What a nanobody needs to grip a greasy strand lined with acids

The target here is an anti-sigma factor antagonist from a Thermoleophilaceae bacterium, a member of a protein family that helps control bacterial transcription. The chemical problem is a mixed surface. One strand offers the greasy side chains of L9 and I11, but the acids E10, E12 and E13 sit among them. Beside it, a helix presents F33, E36, A37, A40 and A41, followed by a loop with S43 and R46. A binder has to cover the greasy parts without stranding its own polar groups or clashing with the acids.

The binder is a nanobody, a single antibody domain that makes contact mostly through its three CDR loops. Every structure and every outcome below is computed, and none has been tested at the bench. Residues are numbered sequentially along each chain, not by an antibody scheme.

Target sequence: MADGGMVGLEIEERDEVVIARLTGELDIAEATFTGEAIAAAVSTARLGLVVDCSKLEFIDSSGIAMLFSLARRLASRRQSMRVAADPEGPVARVLEIVEFERAAPVVAEPEAAITDIQSPPA

Starting nanobody: QVQLVESGGGLVQAGGSLRLSCAASESISSLLAMGWFRQAPGPEREFVATIFIGSGSPYYRNSVKGRFTISRDNAKNTVYLQMNNMKPEDTAVYYCAAGRKVSIFNPEGWSYWGQGTQVTVSS

In the starting model, CDR1 places L32 against the target's I11 and E12. CDR2 sends F52, S55, S57 and Y59 towards the helix and the loop after it. CDR3 runs along the strand, where V102 and I104 pair backbone to backbone with the target's I11 and L9. This is the first parent sequence, and each round is compared with the best design so far.

Q: What happens with F52Y + V102T? F52, in CDR2, packs against the target's I11, A40 and A41. V102, in CDR3, makes a backbone hydrogen bond with I11. Both swaps add a hydroxyl group.

A: The pair scores far below the parent sequence, which stays as it is. The model no longer settles on a reliable placement for either residue, so there are no new contacts to read. A likely reason is that the added polarity suits this greasy area poorly, though the round can't say which swap matters more.

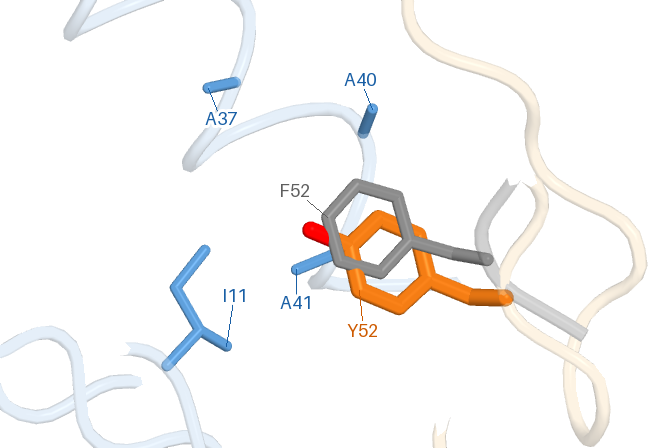
F52Y in close-up, with the old side chain in gray, the new one in orange and the target's I11, A37, A40 and A41 in blue. Only one of the repeated predictions is pictured each time, with dashes for its possible hydrogen bonds; the description keeps to bonds found in a majority of the models.

Q: What about S57G + S103M + I104V? S57, in CDR2, rests on the target's A40. S103, in CDR3, makes only slight contact with L9 and E10. I104 packs on L9 and I11 and pairs with L9 through its backbone.

A: This trio outperforms the parent sequence in silico, and all three swaps are carried forward. M103 now packs on the target's E10, V104 keeps every contact I104 had, and G57 forms a backbone hydrogen bond with A40. K101 loses its salt bridge with E10, and S55 now hydrogen-bonds to S43 instead of the backbone of A40. The longer, nonpolar M103 probably covers more of the strand, but the gain belongs to the trio.

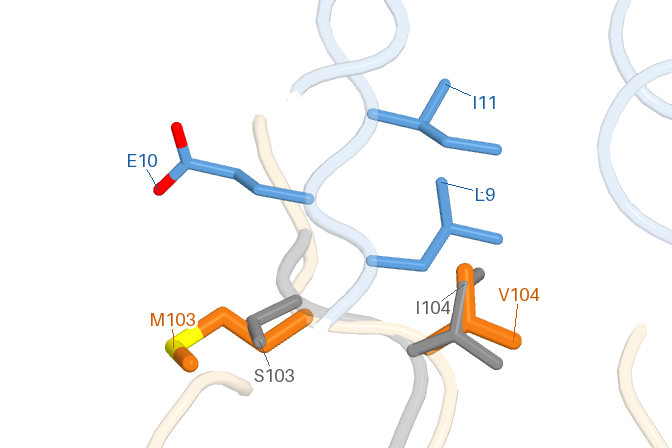
I104V and S103M beside the target's L9, E10 and I11.

Q: Can CDR2 take F52L + S55D + Y59F? F52 covers the target's I11, A40 and A41, and S55 hydrogen-bonds to S43. Y59 packs on F33, E36 and A37, and its side chain also hydrogen-bonds to the backbone of F33.

A: Predicted affinity decreases, and the parent sequence stands. L52 keeps only A41, D55 touches S43 without the hydrogen bond, and F59 keeps its packing but loses its bond to F33. The likely cost is lost contact that nothing replaces, shared among the three swaps in unknown proportions.

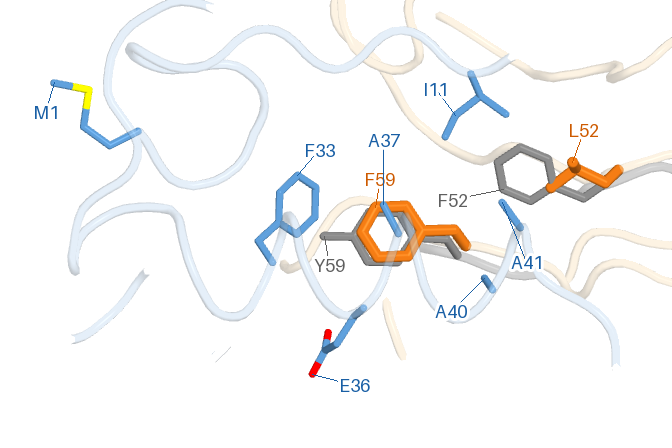
Y59F and F52L, with the target's M1, I11, F33, E36, A37, A40 and A41.

Q: And F52W + Y59D + F105L? F52 and Y59 have the roles just described. F105, in CDR3, packs on the target's L9 and F33.

A: This version scores about level with the parent sequence, so nothing is carried forward. W52 holds all three of F52's contacts. D59 loses E36 and the hydrogen bond to F33, and L105 loses L9, while the framework residue F47 picks up packing on F33. Gains and losses may be cancelling out, with the broad aromatic W52 a reasonable stand-in for F52.

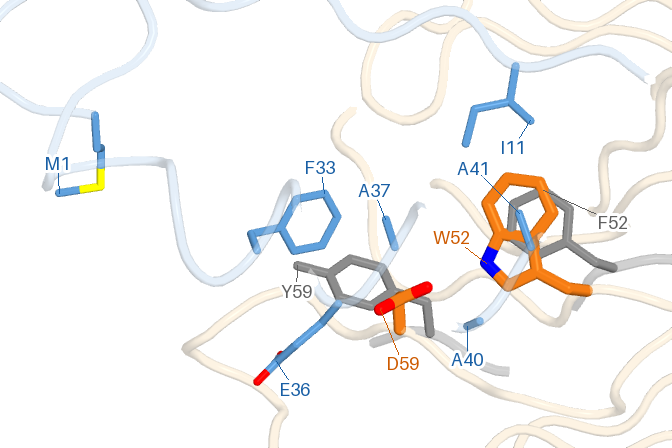
Y59D and F52W, shown with the target's M1, I11, F33, E36, A37, A40 and A41.

Q: How does G56V + M103L fare? G56, in CDR2, lies close to the target's A40 and S43 with little real contact. M103 packs on E10.

A: The pair is predicted to bind far more weakly, and the parent sequence is kept. L103 still packs on the target's E10, and K101 even regains a salt bridge there. V56, however, finds no lasting contact with the target, and G57 loses its backbone bond to A40. Valine's extra bulk may disturb the loop, but the round doesn't separate it from the change at 103.

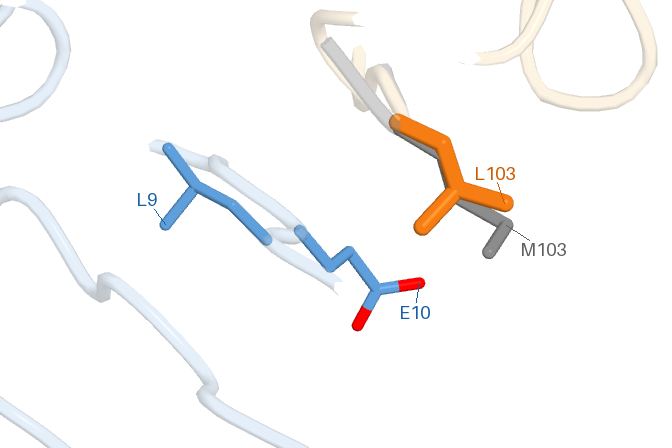
M103L next to the target's L9 and E10.

Q: What does L32V do by itself? L32, in CDR1, packs on the target's I11 in the current parent.

A: Trimming this side chain is predicted to strengthen binding, and V32 joins the parent sequence. It packs on both I11 and E12. Elsewhere, M103 reaches G8, and S55 returns to the backbone of A40 while packing on S43. The smaller side chain probably fits better here while staying greasy enough for I11.

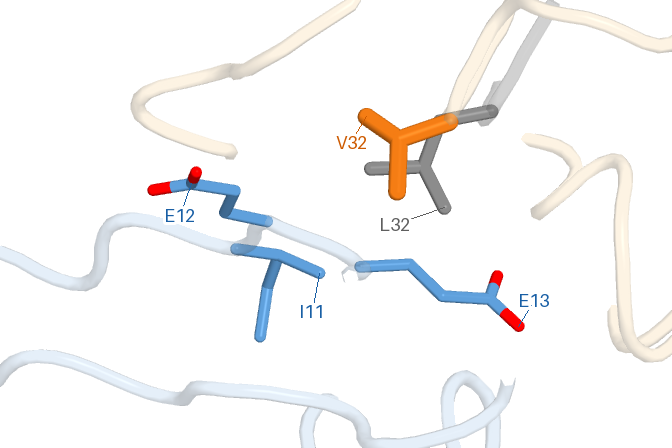
L32V facing the target's I11, E12 and E13.

Q: If valine works there, what of V32F? The swap puts a large aromatic ring where V32 packs on the target's I11 and E12.

A: It underperforms the parent sequence in silico by a wide margin and is dropped. F32 actually touches more, adding E13 to I11 and E12, while S55 loses its bond to the backbone of A40 and M103 loses G8. The ring is probably too bulky for this spot, so more contact is not always better contact.

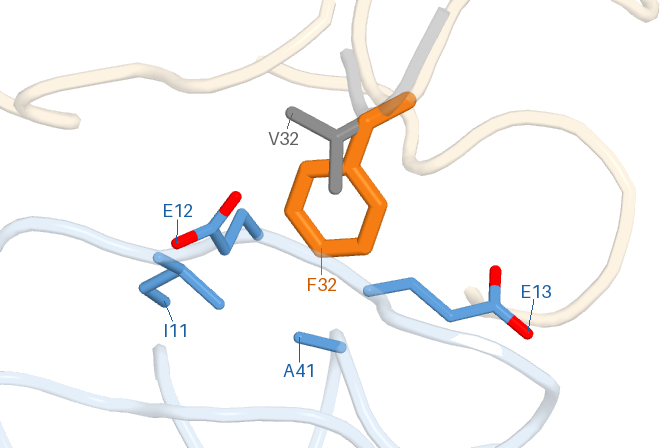
V32F with the target's I11, E12, E13 and A41.

Q: Can V102 be larger? V102L, made alone, keeps the residue greasy. The contact at stake is the backbone hydrogen bond with the target's I11.

A: Predicted affinity drops sharply, and V102 stays. L102 keeps the same backbone bond, and the only other change noted is K101 coming near R21, a like charge on the target. The contacts don't really explain so large a loss.

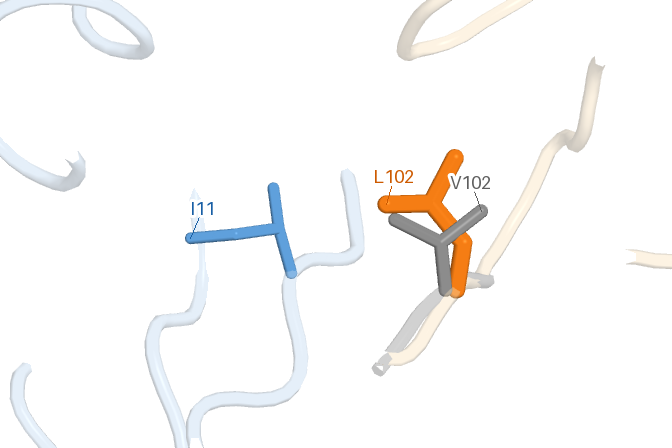
V102L at the target's I11.

Q: Then can it be smaller? V102A cuts the side chain back, with the same backbone bond to I11 at stake.

A: This also scores far below the parent sequence and is not kept. A102 still pairs with the target's I11. G57 regains its backbone bond to A40, while S55 loses both its bond to A40 and its packing on S43. With the key bond intact in both single swaps, position 102 seems to need valine itself, for reasons the contacts leave open.

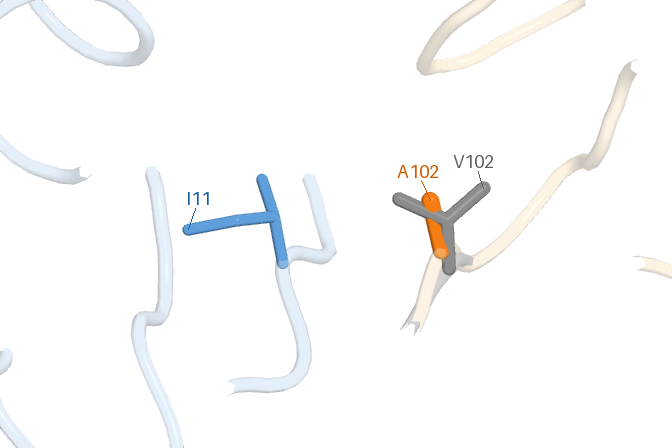
V102A at the target's I11.

Q: What about Y59T + V102E + F105Y? Y59 packs on the target's F33, E36 and A37 and bonds to the backbone of F33. V102 pairs with I11, and F105 packs on L9 and F33.

A: The trio is predicted to bind much more weakly, so the parent sequence holds. The model gives no trustworthy position for any of the three new residues. The negative charge of E102, close to a strand rich in acids, is one plausible problem, but the three effects can't be told apart.

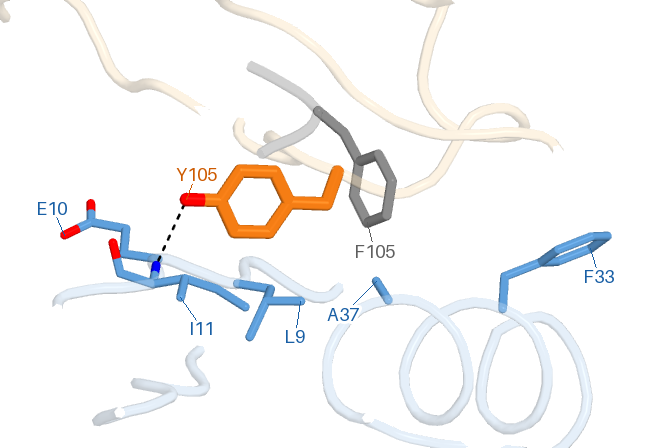
F105Y among the target's L9, E10, I11, F33 and A37.

Q: Does F52M + G54N help? F52 packs on the target's I11, A40 and A41. G54, in CDR2, only grazes E13 and R46.

A: No: it falls far below the parent sequence, which is unchanged. M52 keeps I11 and A41 but loses A40. N54 gains packing on R46, while M103 loses G8. Flexible methionine is probably a poorer cover than a flat aromatic ring, though N54 may share the blame.

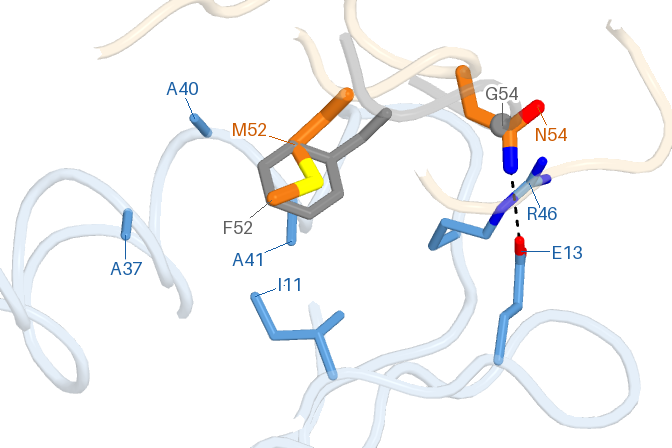
F52M and G54N, with the target's I11, E13, A37, A40, A41 and R46.

Q: How about two tyrosines, P58Y + V102Y? P58, in CDR2, has only a glancing contact with the target's A40, while V102 makes its backbone bond with I11.

A: Binding is predicted to weaken greatly, and neither swap is kept. Neither tyrosine has a dependable placement in the model. Y102 is much larger than valine and may not fit, but P58Y was never tried without it.

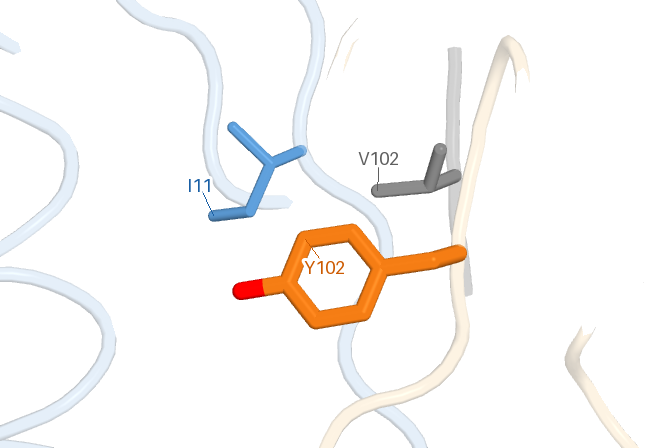
V102Y at the target's I11.

Q: What if three positions go back to their starting residues, with V32L + G57S + M103S? V32 packs on the target's I11 and E12, G57 makes slight contact with A40, and M103 packs on G8 and E10.

A: The reversal scores far below the parent sequence and is rejected. L32 keeps only I11, S103 barely meets L9 and E10, and S57 does pack on A40. K101 gains salt bridges with both E10 and E12, yet these don't rescue the design. Lost nonpolar cover on the strand is the likeliest cause, shared among the swaps.

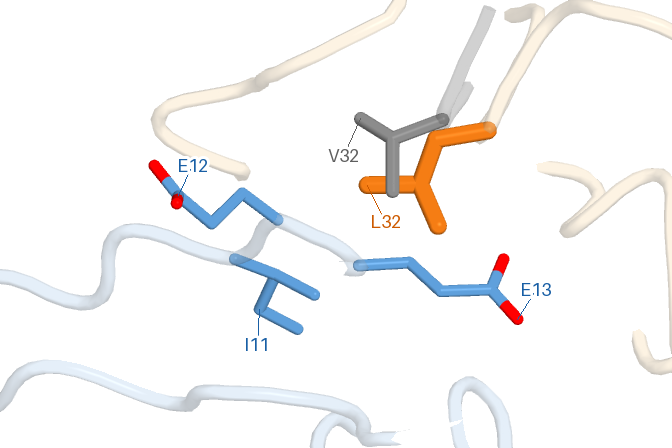
V32L with the target's I11, E12 and E13.

Q: Will CDR2 accept S55I + G57Q + Y59H? S55 hydrogen-bonds to the backbone of the target's A40 and packs on S43. G57 hardly meets A40, and Y59 packs on F33, E36 and A37 with a bond to the backbone of F33.

A: The trio underperforms in silico, so the parent sequence stays. I55 still packs on S43, Q57 now packs on A40, and H59 keeps all of Y59's packing. The hydrogen bonds from 55 and 59 are gone. Isoleucine's side chain can't hydrogen-bond, which may be part of the cost.

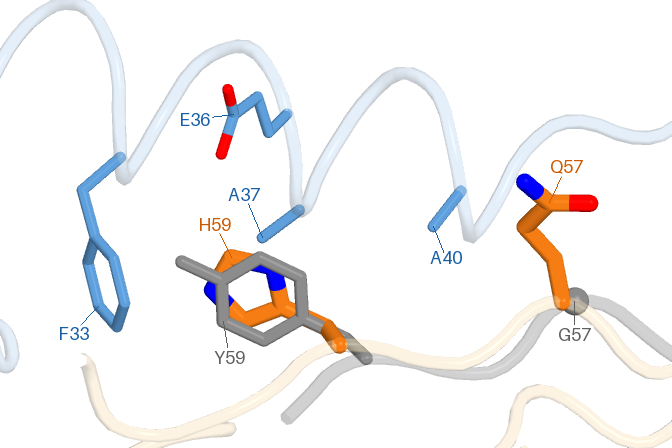
Y59H and G57Q near the target's F33, E36, A37 and A40.

Q: And G54P + S55R + G57V? G54 lightly touches the target's E13 and R46, S55 bonds to the backbone of A40 and packs on S43, and G57 sits close to A40.

A: It is predicted to bind far more weakly, and none of it is kept. On paper the contacts look richer: P54 packs on T44, R55 bonds to the backbone of S43 and packs on S43 and T44, and V57 packs on A40. M103 loses G8. One possible reason is that the long, charged R55 suits this spot less well than small S55, but P54 could matter as much.

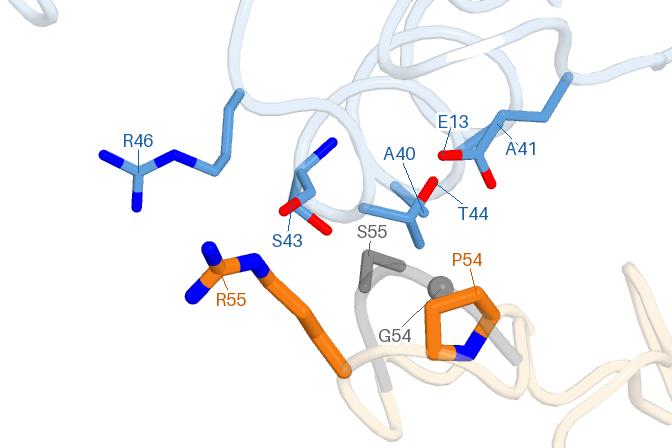
S55R and G54P, with the target's E13, A40, A41, S43, T44 and R46.

Q: Finally for CDR2, what of G57V + Y59I? G57 has slight contact with the target's A40. Y59 packs on F33, E36 and A37 and hydrogen-bonds to the backbone of F33.

A: The pair outperforms the parent sequence, and both swaps are carried forward. V57 packs on A40. I59 keeps only A37 and gives up the hydrogen bond, while F47 moves onto F33. Two greasy side chains probably suit this alanine-rich stretch of helix, but the round doesn't show which one helps more.

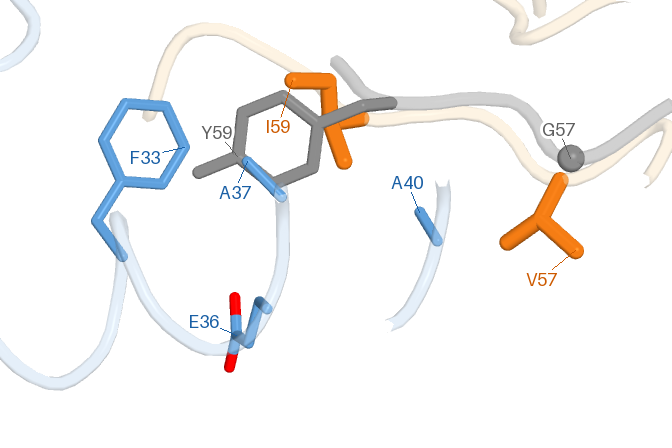
Y59I and G57V beside the target's F33, E36, A37 and A40.

That completes the rounds, and this last parent sequence is the best design overall. It differs from the start by L32V + S57V + Y59I + S103M + I104V, and it is predicted to bind far more tightly.

Final nanobody: QVQLVESGGGLVQAGGSLRLSCAASESISSLVAMGWFRQAPGPEREFVATIFIGSGVPIYRNSVKGRFTISRDNAKNTVYLQMNNMKPEDTAVYYCAAGRKVMVFNPEGWSYWGQGTQVTVSS

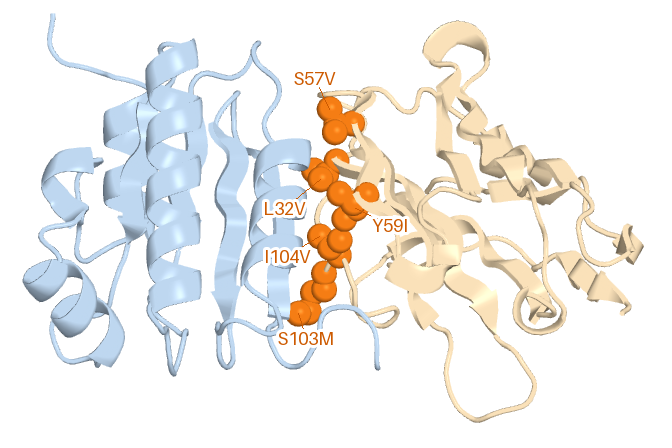
The whole final complex, with the target in pale blue, the binder in pale orange and the side chains that differ from the start as orange spheres.

So what does this target want from a binder? Along the strand, the predictions favor a CDR3 that pairs with L9 and I11 through its backbone at 104 and 102. Position 102 is the strictest: threonine, leucine, alanine, glutamate and tyrosine all came with large predicted losses, and leucine and alanine did so alone. Position 32 favors a compact, greasy valine, with phenylalanine clearly too much. Methionine at 103 looks useful against E10, though it was only ever tested in company.

Facing the helix, position 52 favors a broad aromatic. Phenylalanine stays, tryptophan came out level in a mixed round, and tyrosine, leucine and methionine all appeared in losing ones. At 57 and 59, valine and isoleucine did well together, although V57 also appeared in a losing trio. Serine at 55 looks worth keeping, since aspartate, isoleucine and arginine each came with a loss, never alone.

The things to avoid are bulk at 32, any change at 102, and trusting a longer contact list by itself. Several designs gained salt bridges or packing and were still predicted to bind worse.